Binding a helical surface of an SCP2 domain protein

A surface made largely of nonpolar side chains offers a binder much to bury but few directional bonds to fix its position. The site on the SCP2 domain-containing protein of Haliangium ochraceum posed this problem, presenting proline, leucine, phenylalanine and methionine on short helices, interspersed with serine and glutamine.

Target sequence: MIPPYTGRTVRPFTVREDDMTTIQRPPSDITPKDFFENWLPAEFERLKGSAAAPPPDLTAQIHLEGEGGDTWQLALRGGQLSVSTEPASAPEIAITQSVEDWRAITVGESGEGLDLTPPEGISIEHWFVNPVIHQTLQNTKGTLRFEIPGFHGRTFAAELSFHGAETPRAVISIDAETVKALRDGSLPAPQALFSGKIQISGDSAFAMQLGMTLMAQIQQ

Starting minibinder sequence: MSEFERFAEILEELFEELERIEKYFKEKGTEGKEEIRKILKEMKKALEEIRSEIEKSGKDDGENKRLLKKILVLLFYADFLKRRYLN

Predicted complex (target, then binder):
């Protein structure tokens, strides 16, 4: 009647999501190198342990300009994340920005003003493991530049290239006050677009198609 | 009023109609979906006609570019409402 040889194999499936899967922020003084090479892989392994299924494969390149910057190749294969600074073939997504702007998204800005850090429970890792977002990334070809003029006395910028494609190309520009209104919900995105508070140049259809696809997934 | 000023006024009115439709659905309106589908279809047709008129003018100026971008916004907004509430 007693099953003395029953192994202890069920703990990953019985772990409470609230206690173990809350996404944590990196230390505020973390360097880019420590973030990409140490913190991010460790956080990915922690979150993966509570996931119901392995994430789909994805390759990414992150290029940061400025002091402490470098180029990191991120590869998600068979549920494993690897990070390297060795040259690699064209990734599915390449992100270029300054170290300062990467820090603004990753750990935040000191002082008052717009906070670009993700809300609690949302991270860049979440974006890459979502199957619909992953499929959208795999089907997208082109380059999108995103700019926020007036962000703490500078222009925040990030450039995203999908599958190494230079075209179609679009630039989305939204001043910091408008970004704040969009994030706090006081300004609906269609109104911001129609009134010109979200400025799109270049291939506007590309930018809006990508944005509508991603927004439909987020708002579910 | 010029033709482009009239187009701008029409686009503003169409945007306001889309906002009313969205508000109706957000307030849990369930009636009249077929009528709303018809309104969105007619709106799309009107937007395509206005786009065609602007493109036929051959003017490559900032006002025409702004009108064409607004038309694109309205087409995507209408499609968003259809996909979210009418499927």
């Amino acid at each position: 009647m007693i099953p003395p040889y029953t192994g202890r194999t069920v703990r990953p499936f019985t772990v409470r999501e609230d206690d173990m899967t809350t996404i944590q922020r990196p230390p505020s003084d973390i360097t880019p190198k420590d973030f990409f090479e140490n913190w991010l892989p460790a956080e990915f392994e922690r979150l993966k342990g509570s996931a119901a299924a392995p994430p789909p494969d994805l390759t990414a390149q992150i290029h940061l300009e400025g002091e402490g910057g470098d180029t990191w190749q991120l590869a998600l294969r068979g549920g494993q994340l690897s990070v390297s600074t060795e040259p690699a073939s064209a990734p599915e997504i390449a992100i270029t920005q300054s170290v300062e702007d990467w820090r603004a998204i990753t750990v935040g800005e000191s002082g008052e003003g717009l906070d670009l850090t993700p809300p609690e429970g949302i991270s860049i890792e979440h974006w890459f493991v979502n199957p619909v977002i992953h499929q959208t990334l795999q089907n997208t070809k082109g380059t999108l530049r995103f700019e926020i003029p007036g962000f703490h006395g500078r222009t925040f910028a990030a450039e995203l290239s999908f599958h190494g494609a230079e075209t179609p190309r679009a630039v989305i520009s939204i001043d910091a006050e408008t970004v704040k209104a969009l994030r706090d919900g006081s300004l609906p995105a269609p109104q911001a677009l129609f009134s010109g508070k979200i400025q799109i140049s270049g291939d506007s259809a590309f930018a809006m198609q990508l944005g509508m696809t991603l927004m439909a997934q987020i708002q579910q | 009023m010029s033709e482009f000023e009239r187009f701008a006024e029409i686009l503003e009115e169409l945007f306001e109609e889309l906002e009313r439709i969205e508000k109706y659905f957000k307030e849990k309106g369930t009636e009249g979906k077929e009528e709303i589908r018809k309104i969105l279809k007619e709106m799309k047709k009107a937007l395509e006609e206005i786009r065609s008129e602007i493109e036929k003018s051959g003017k490559d100026d900032g006002e025409n570019k702004r009108l064409l971008k607004k038309i694109l916004v309205l087409l995507f907004y209408a499609d968003f409402l259809k996909r979210r509430y009418l499927n």

The effects reported here, like the structures, are a model's predictions and have not been verified by experiment.

The binder began with L11 and F15 of its first helix against the target's P190, Q191 and F194 patch. Its third helix ran from that patch across target M208 and M212. Each design was made from, and compared with, the best so far, called the baseline. Residues belong to the binder unless assigned to the target.

1. Consider L72→E, which replaced a third-helix leucine lying against target S204, A205 and M208. Relative to the baseline, predicted affinity was raised. The glutamate kept the contact with M208 and formed a hydrogen bond to S204, although V73 lost touch with M208. A carboxylate probably suited the serine hydroxyl better than a hydrocarbon did. This design became the baseline.

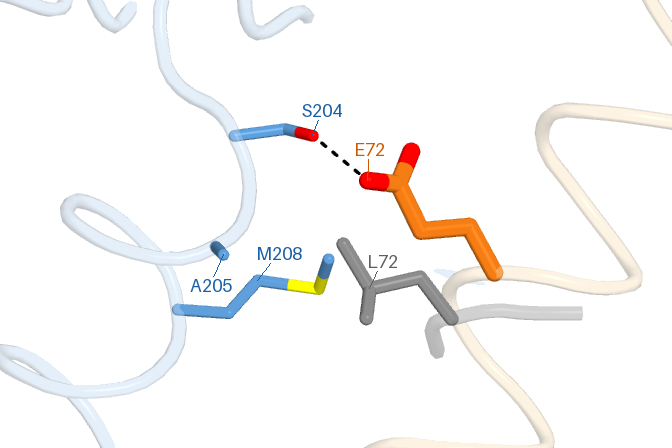
L72→E beside target S204, A205 and M208, with the old side chain gray, the new one orange and target residues blue. Each close-up shows one of several predicted models, with close polar atoms joined by dashes; the discussion ignores those that don't recur across predictions.

2. The next design paired K70→Q with R84→K in the third helix. K70 lay against target F194 and hydrogen-bonded to its backbone, while R84 had no lasting contact. For this variant, the modelled interface bound about as well as before. Glutamine reproduced both interactions and K84 stayed free of the target, suggesting that position 70 did not need a charge. Neither mutation was kept.

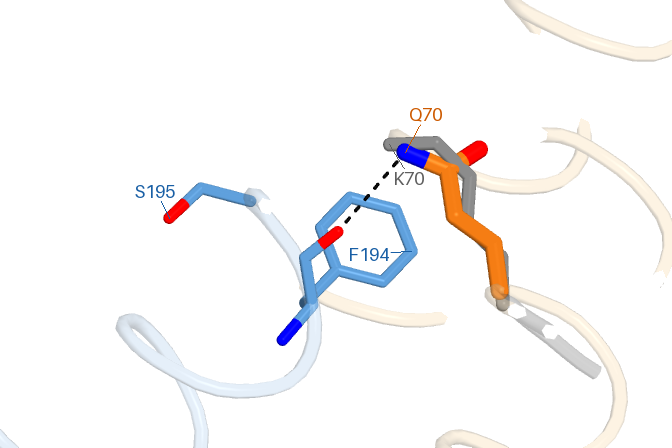
K70→Q with target F194 and S195.

3. K69→R altered a third-helix lysine that had bonded to the backbone of target I200 in the starting design but had no steady partner in the baseline. Under this variant, the predicted interaction was essentially unaffected. Arginine restored the hydrogen bond, perhaps gaining little because such a bond replaces one to water. The baseline stood.

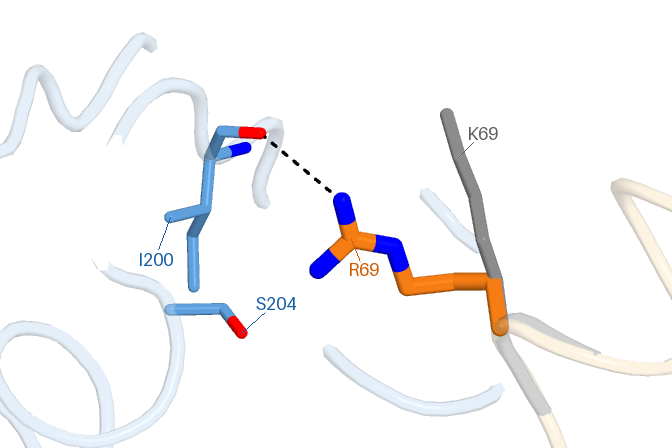
K69→R near target I200 and S204, with the old binder laid onto the new pose.

4. Y77→K exchanged a third-helix tyrosine that rested on target P190. In this binder, the mutation reduced predicted binding. Lysine lay against target M212 instead, E19 met P190, and V73 lost its contact with target F194. Aromatic rings stack well on proline, and a flexible, charged chain was probably a poor substitute. Tyrosine was retained.

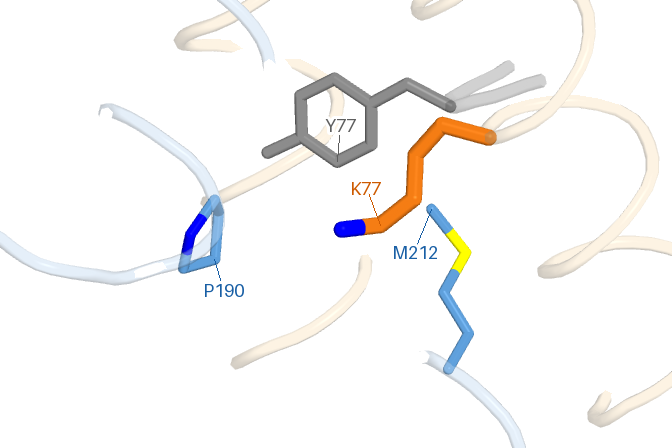
Y77→K with target P190 and M212.

5. E12→D shortened a first-helix glutamate that only grazed target F194. In this variant, the computed association was about as strong as in the baseline. Aspartate kept the charge and the same marginal contact, consistent with a position at the rim of the interface. The baseline was unchanged.

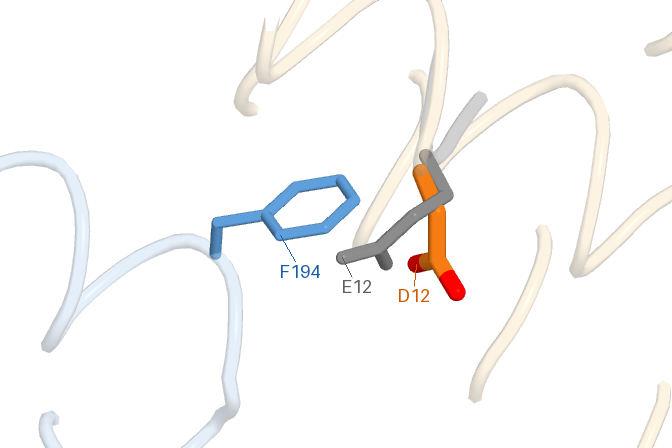
E12→D beside target F194.

6. Y77→N and F80→A together removed two third-helix rings, which had covered target P190 and M212 respectively. The binder bearing them fell far short of the baseline in the prediction, and could not be placed on the target with confidence. The loss of so much nonpolar surface was a plausible cause, though the share of each mutation was unresolved. Both were discarded.

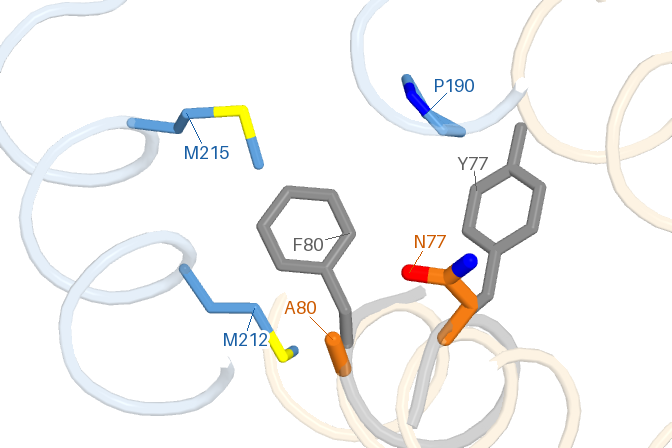
Y77→N and F80→A laid onto the earlier design's pose, with target P190, M212 and M215.

7. Consider F76→P, in the middle of the third helix, where phenylalanine contacted target M208 and M212. Predicted affinity was sharply lowered. Proline reached only M208. V73 gained a contact with M208 and Y77 with M212, but L11 left target F194 and E72 lost its bond to target S204. Lacking an amide hydrogen, proline may have distorted the helix. It was not adopted.

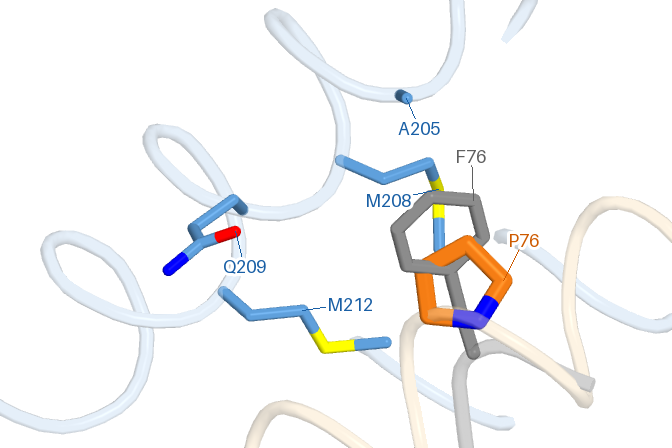
F76→P with target A205, M208, Q209 and M212.

8. F15→L was combined with K70→V. In the first helix, F15 spanned target P190, Q191 and F194, while K70 touched F194 and bonded to its backbone. For this variant, the interface was predicted to bind far worse, and no reliable pose emerged. Leucine lacks a flat aromatic face and valine has no side-chain hydrogen-bond donor, so either loss could have mattered. The pair was dropped.

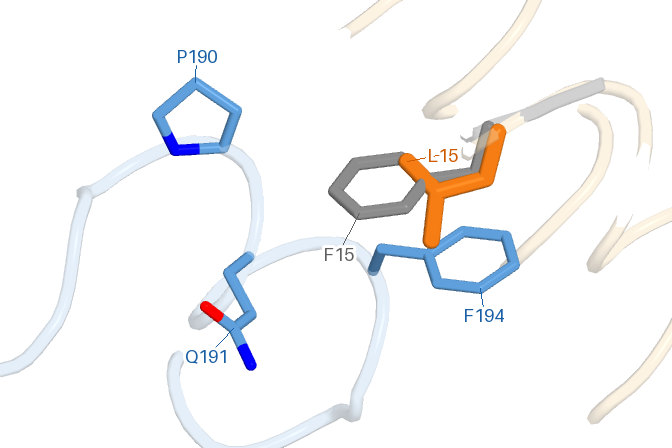
F15→L laid onto the earlier design's pose, with target P190, Q191 and F194.

9. F80→V reduced the third-helix side chain that lay on target M212. Under this variant, the modelled interaction was little affected. Valine made no persistent contact, so the ring at position 80 appeared dispensable. This pointed toward Y77→N as the costlier mutation in design 6, although alanine is smaller than valine and was not tested alone. The baseline kept F80.

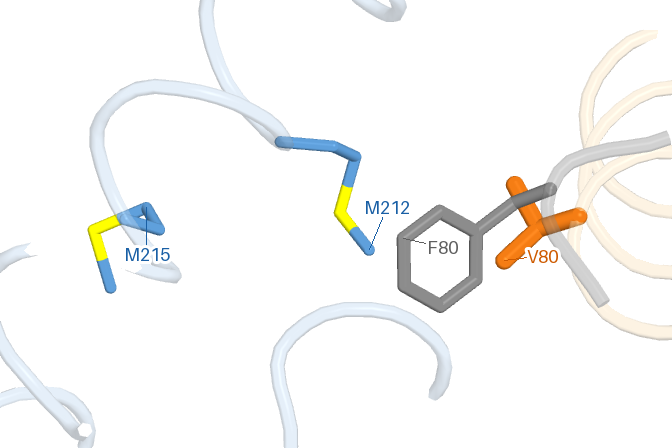
F80→V with target M212 and M215.

10. F15→P replaced the ring over target P190, Q191 and F194, this time without a second mutation. In this binder, the change greatly reduced predicted binding, leaving no well-defined complex. Proline both removed the aromatic surface and was liable to kink the first helix, and the two effects could not be separated. F15 stayed.

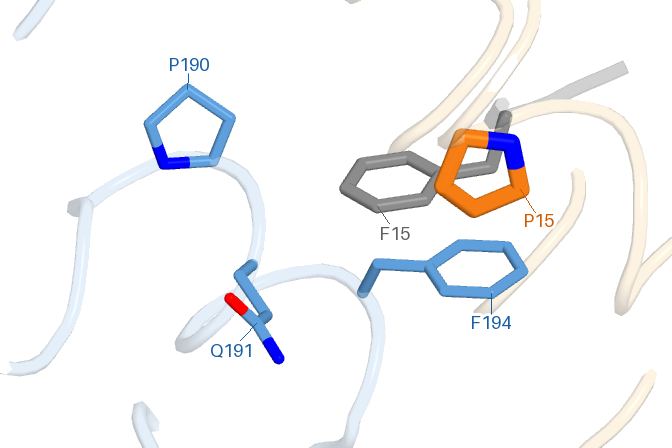
F15→P laid onto the earlier design's pose, with target P190, Q191 and F194.

11. F15→V changed the same residue, along with Y85→D near the end of the third helix, where tyrosine had no stable target contact. In this variant, the predicted association was much weaker than in the baseline, and the binder's position was uncertain. An effect of D85 on the fold could not be excluded, but loss of the F15 ring was common to designs 8, 10 and 11. Neither mutation was retained.

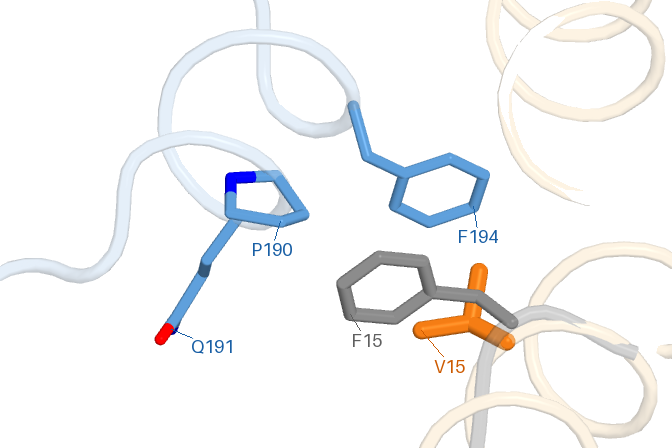
F15→V laid onto the earlier design's pose, with target P190, Q191 and F194.

12. F76→L put an aliphatic side chain in place of the ring against target M208 and M212. The binder bearing it underperformed the baseline by a wide margin in the model. The pose shifted, and leucine lay against target S204, A205 and M208, away from M212. Nonpolar character alone was evidently insufficient here, and shape probably mattered. The baseline remained.

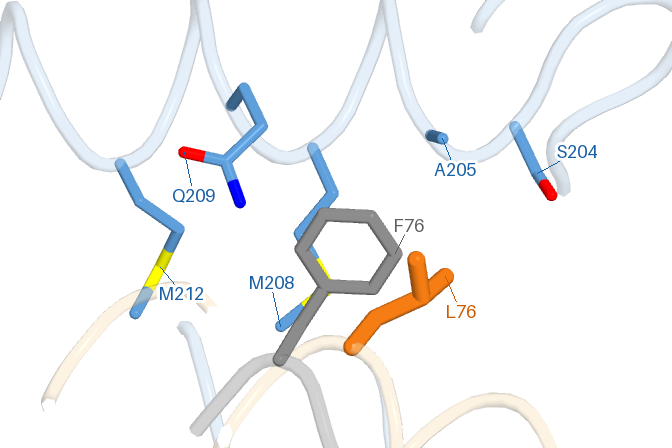
F76→L with target S204, A205, M208, Q209 and M212.

13. Consider L11→M with F76→Y. The first-helix leucine touched target F194, and F76 lay on the two target methionines. Predicted affinity fell steeply, and the model found no dependable arrangement. The added hydroxyl may have been hard to accommodate, or flexible methionine may have packed less well than leucine, but neither mutation was tested separately. Both were set aside.

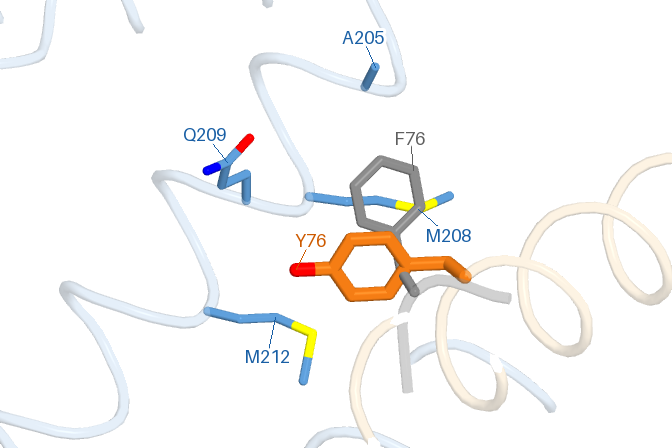
F76→Y with target A205, M208, Q209 and M212.

14. E12→D, at the edge of target F194, was joined to F76→V, opposite target M208 and M212. For this variant, the interface was predicted to bind better. D12 still only brushed F194, but the pose shifted and V76 met target M208 and Q209. V73 regained M208, while Y77 reached target M212 and F80 reached target T213. Since E12→D alone had been neutral, valine was the likelier cause. Its compact, branched shape may have let neighbouring residues settle against the target without the helix distortion expected of proline, though the contacts did not fully explain why leucine differed so much. Both mutations entered the baseline.

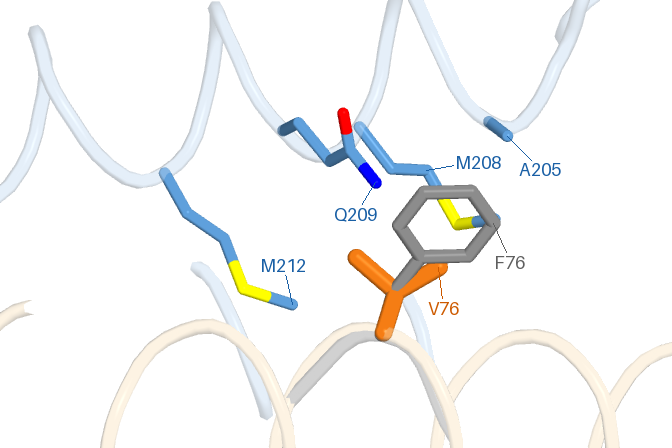
F76→V with target A205, M208, Q209 and M212, and the old binder laid onto the new pose.

15. K69→R was repeated on the new baseline, where the lysine again had no steady partner. Under this variant, the computed interaction was about the same. The pose moved, with arginine against target M208, E72 bonded to the backbone of target A205, and F80 touching target A216. As in design 3, added contacts brought no clear advantage, and lysine was kept.

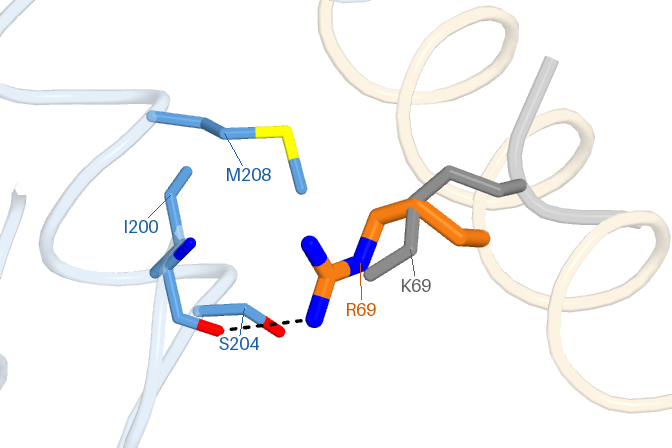
K69→R with target I200, S204 and M208.

16. E72→R reversed the charge of the residue that bonded to target S204 and touched target M208. In this binder, the mutation reduced predicted binding. Arginine preserved the M208 contact but not the hydrogen bond. Since leucine had also lacked that bond and fared worse than glutamate, an acceptor for the serine hydroxyl seemed to be the useful feature. E72 was retained.

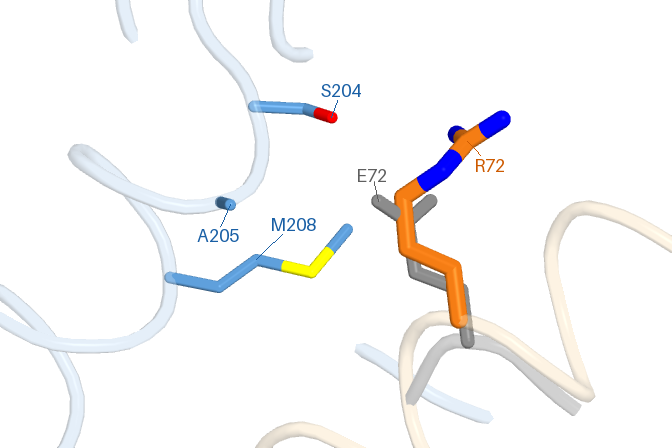
E72→R with target S204, A205 and M208.

17. E42→L changed a second-helix residue with no regular target contact, and L74→W enlarged a third-helix residue lying against target F194. In this variant, the predicted association was far weaker than in the baseline, with no trustworthy pose. Tryptophan may have crowded the packing around F194, although a contribution from L42 could not be ruled out. Neither was carried forward.

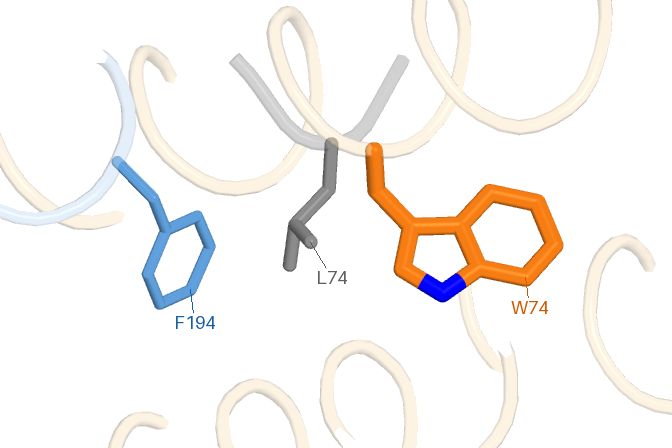
L74→W beside target F194.

The best design overall was design 14, which carried E12→D, L72→E and F76→V and was predicted to bind better than the starting binder. Its interface was modelled with confidence and also included E17 against target M1 and Y24 against target Y5.

Final sequence: MSEFERFAEILDELFEELERIEKYFKEKGTEGKEEIRKILKEMKKALEEIRSEIEKSGKDDGENKRLLKKIEVLLVYADFLKRRYLN

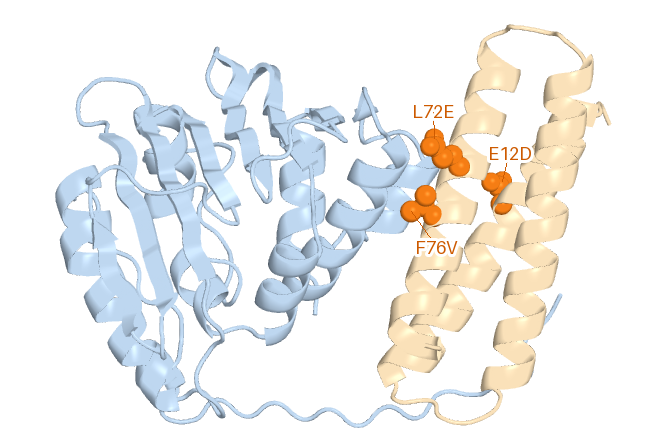
The final complex, with the target pale blue, the binder pale orange and side chains that differ from the start as orange spheres.

For this target, the predictions favoured a nonpolar centre with a hydrogen-bond acceptor at its edge. Target P190 and F194 were best served by aromatic rings at binder positions 15 and 77, with V73, L74 and the chain of K70 also surrounding F194. Glutamate at 72 suited target S204 while still covering M208. At 76, valine alongside D12 was preferred to phenylalanine, in a pose that brought Y77 onto target M212. Positions 12, 69, 70 and 84 tolerated similar polar residues, and 80 tolerated valine, all without clear gain. The predictions argued against proline in the contacting helices, leucine at 76, a positive charge at 72 or 77, and loss of the ring at 15. Tyrosine at 76 and tryptophan at 74 were also suspect, though each was tested only with a second mutation.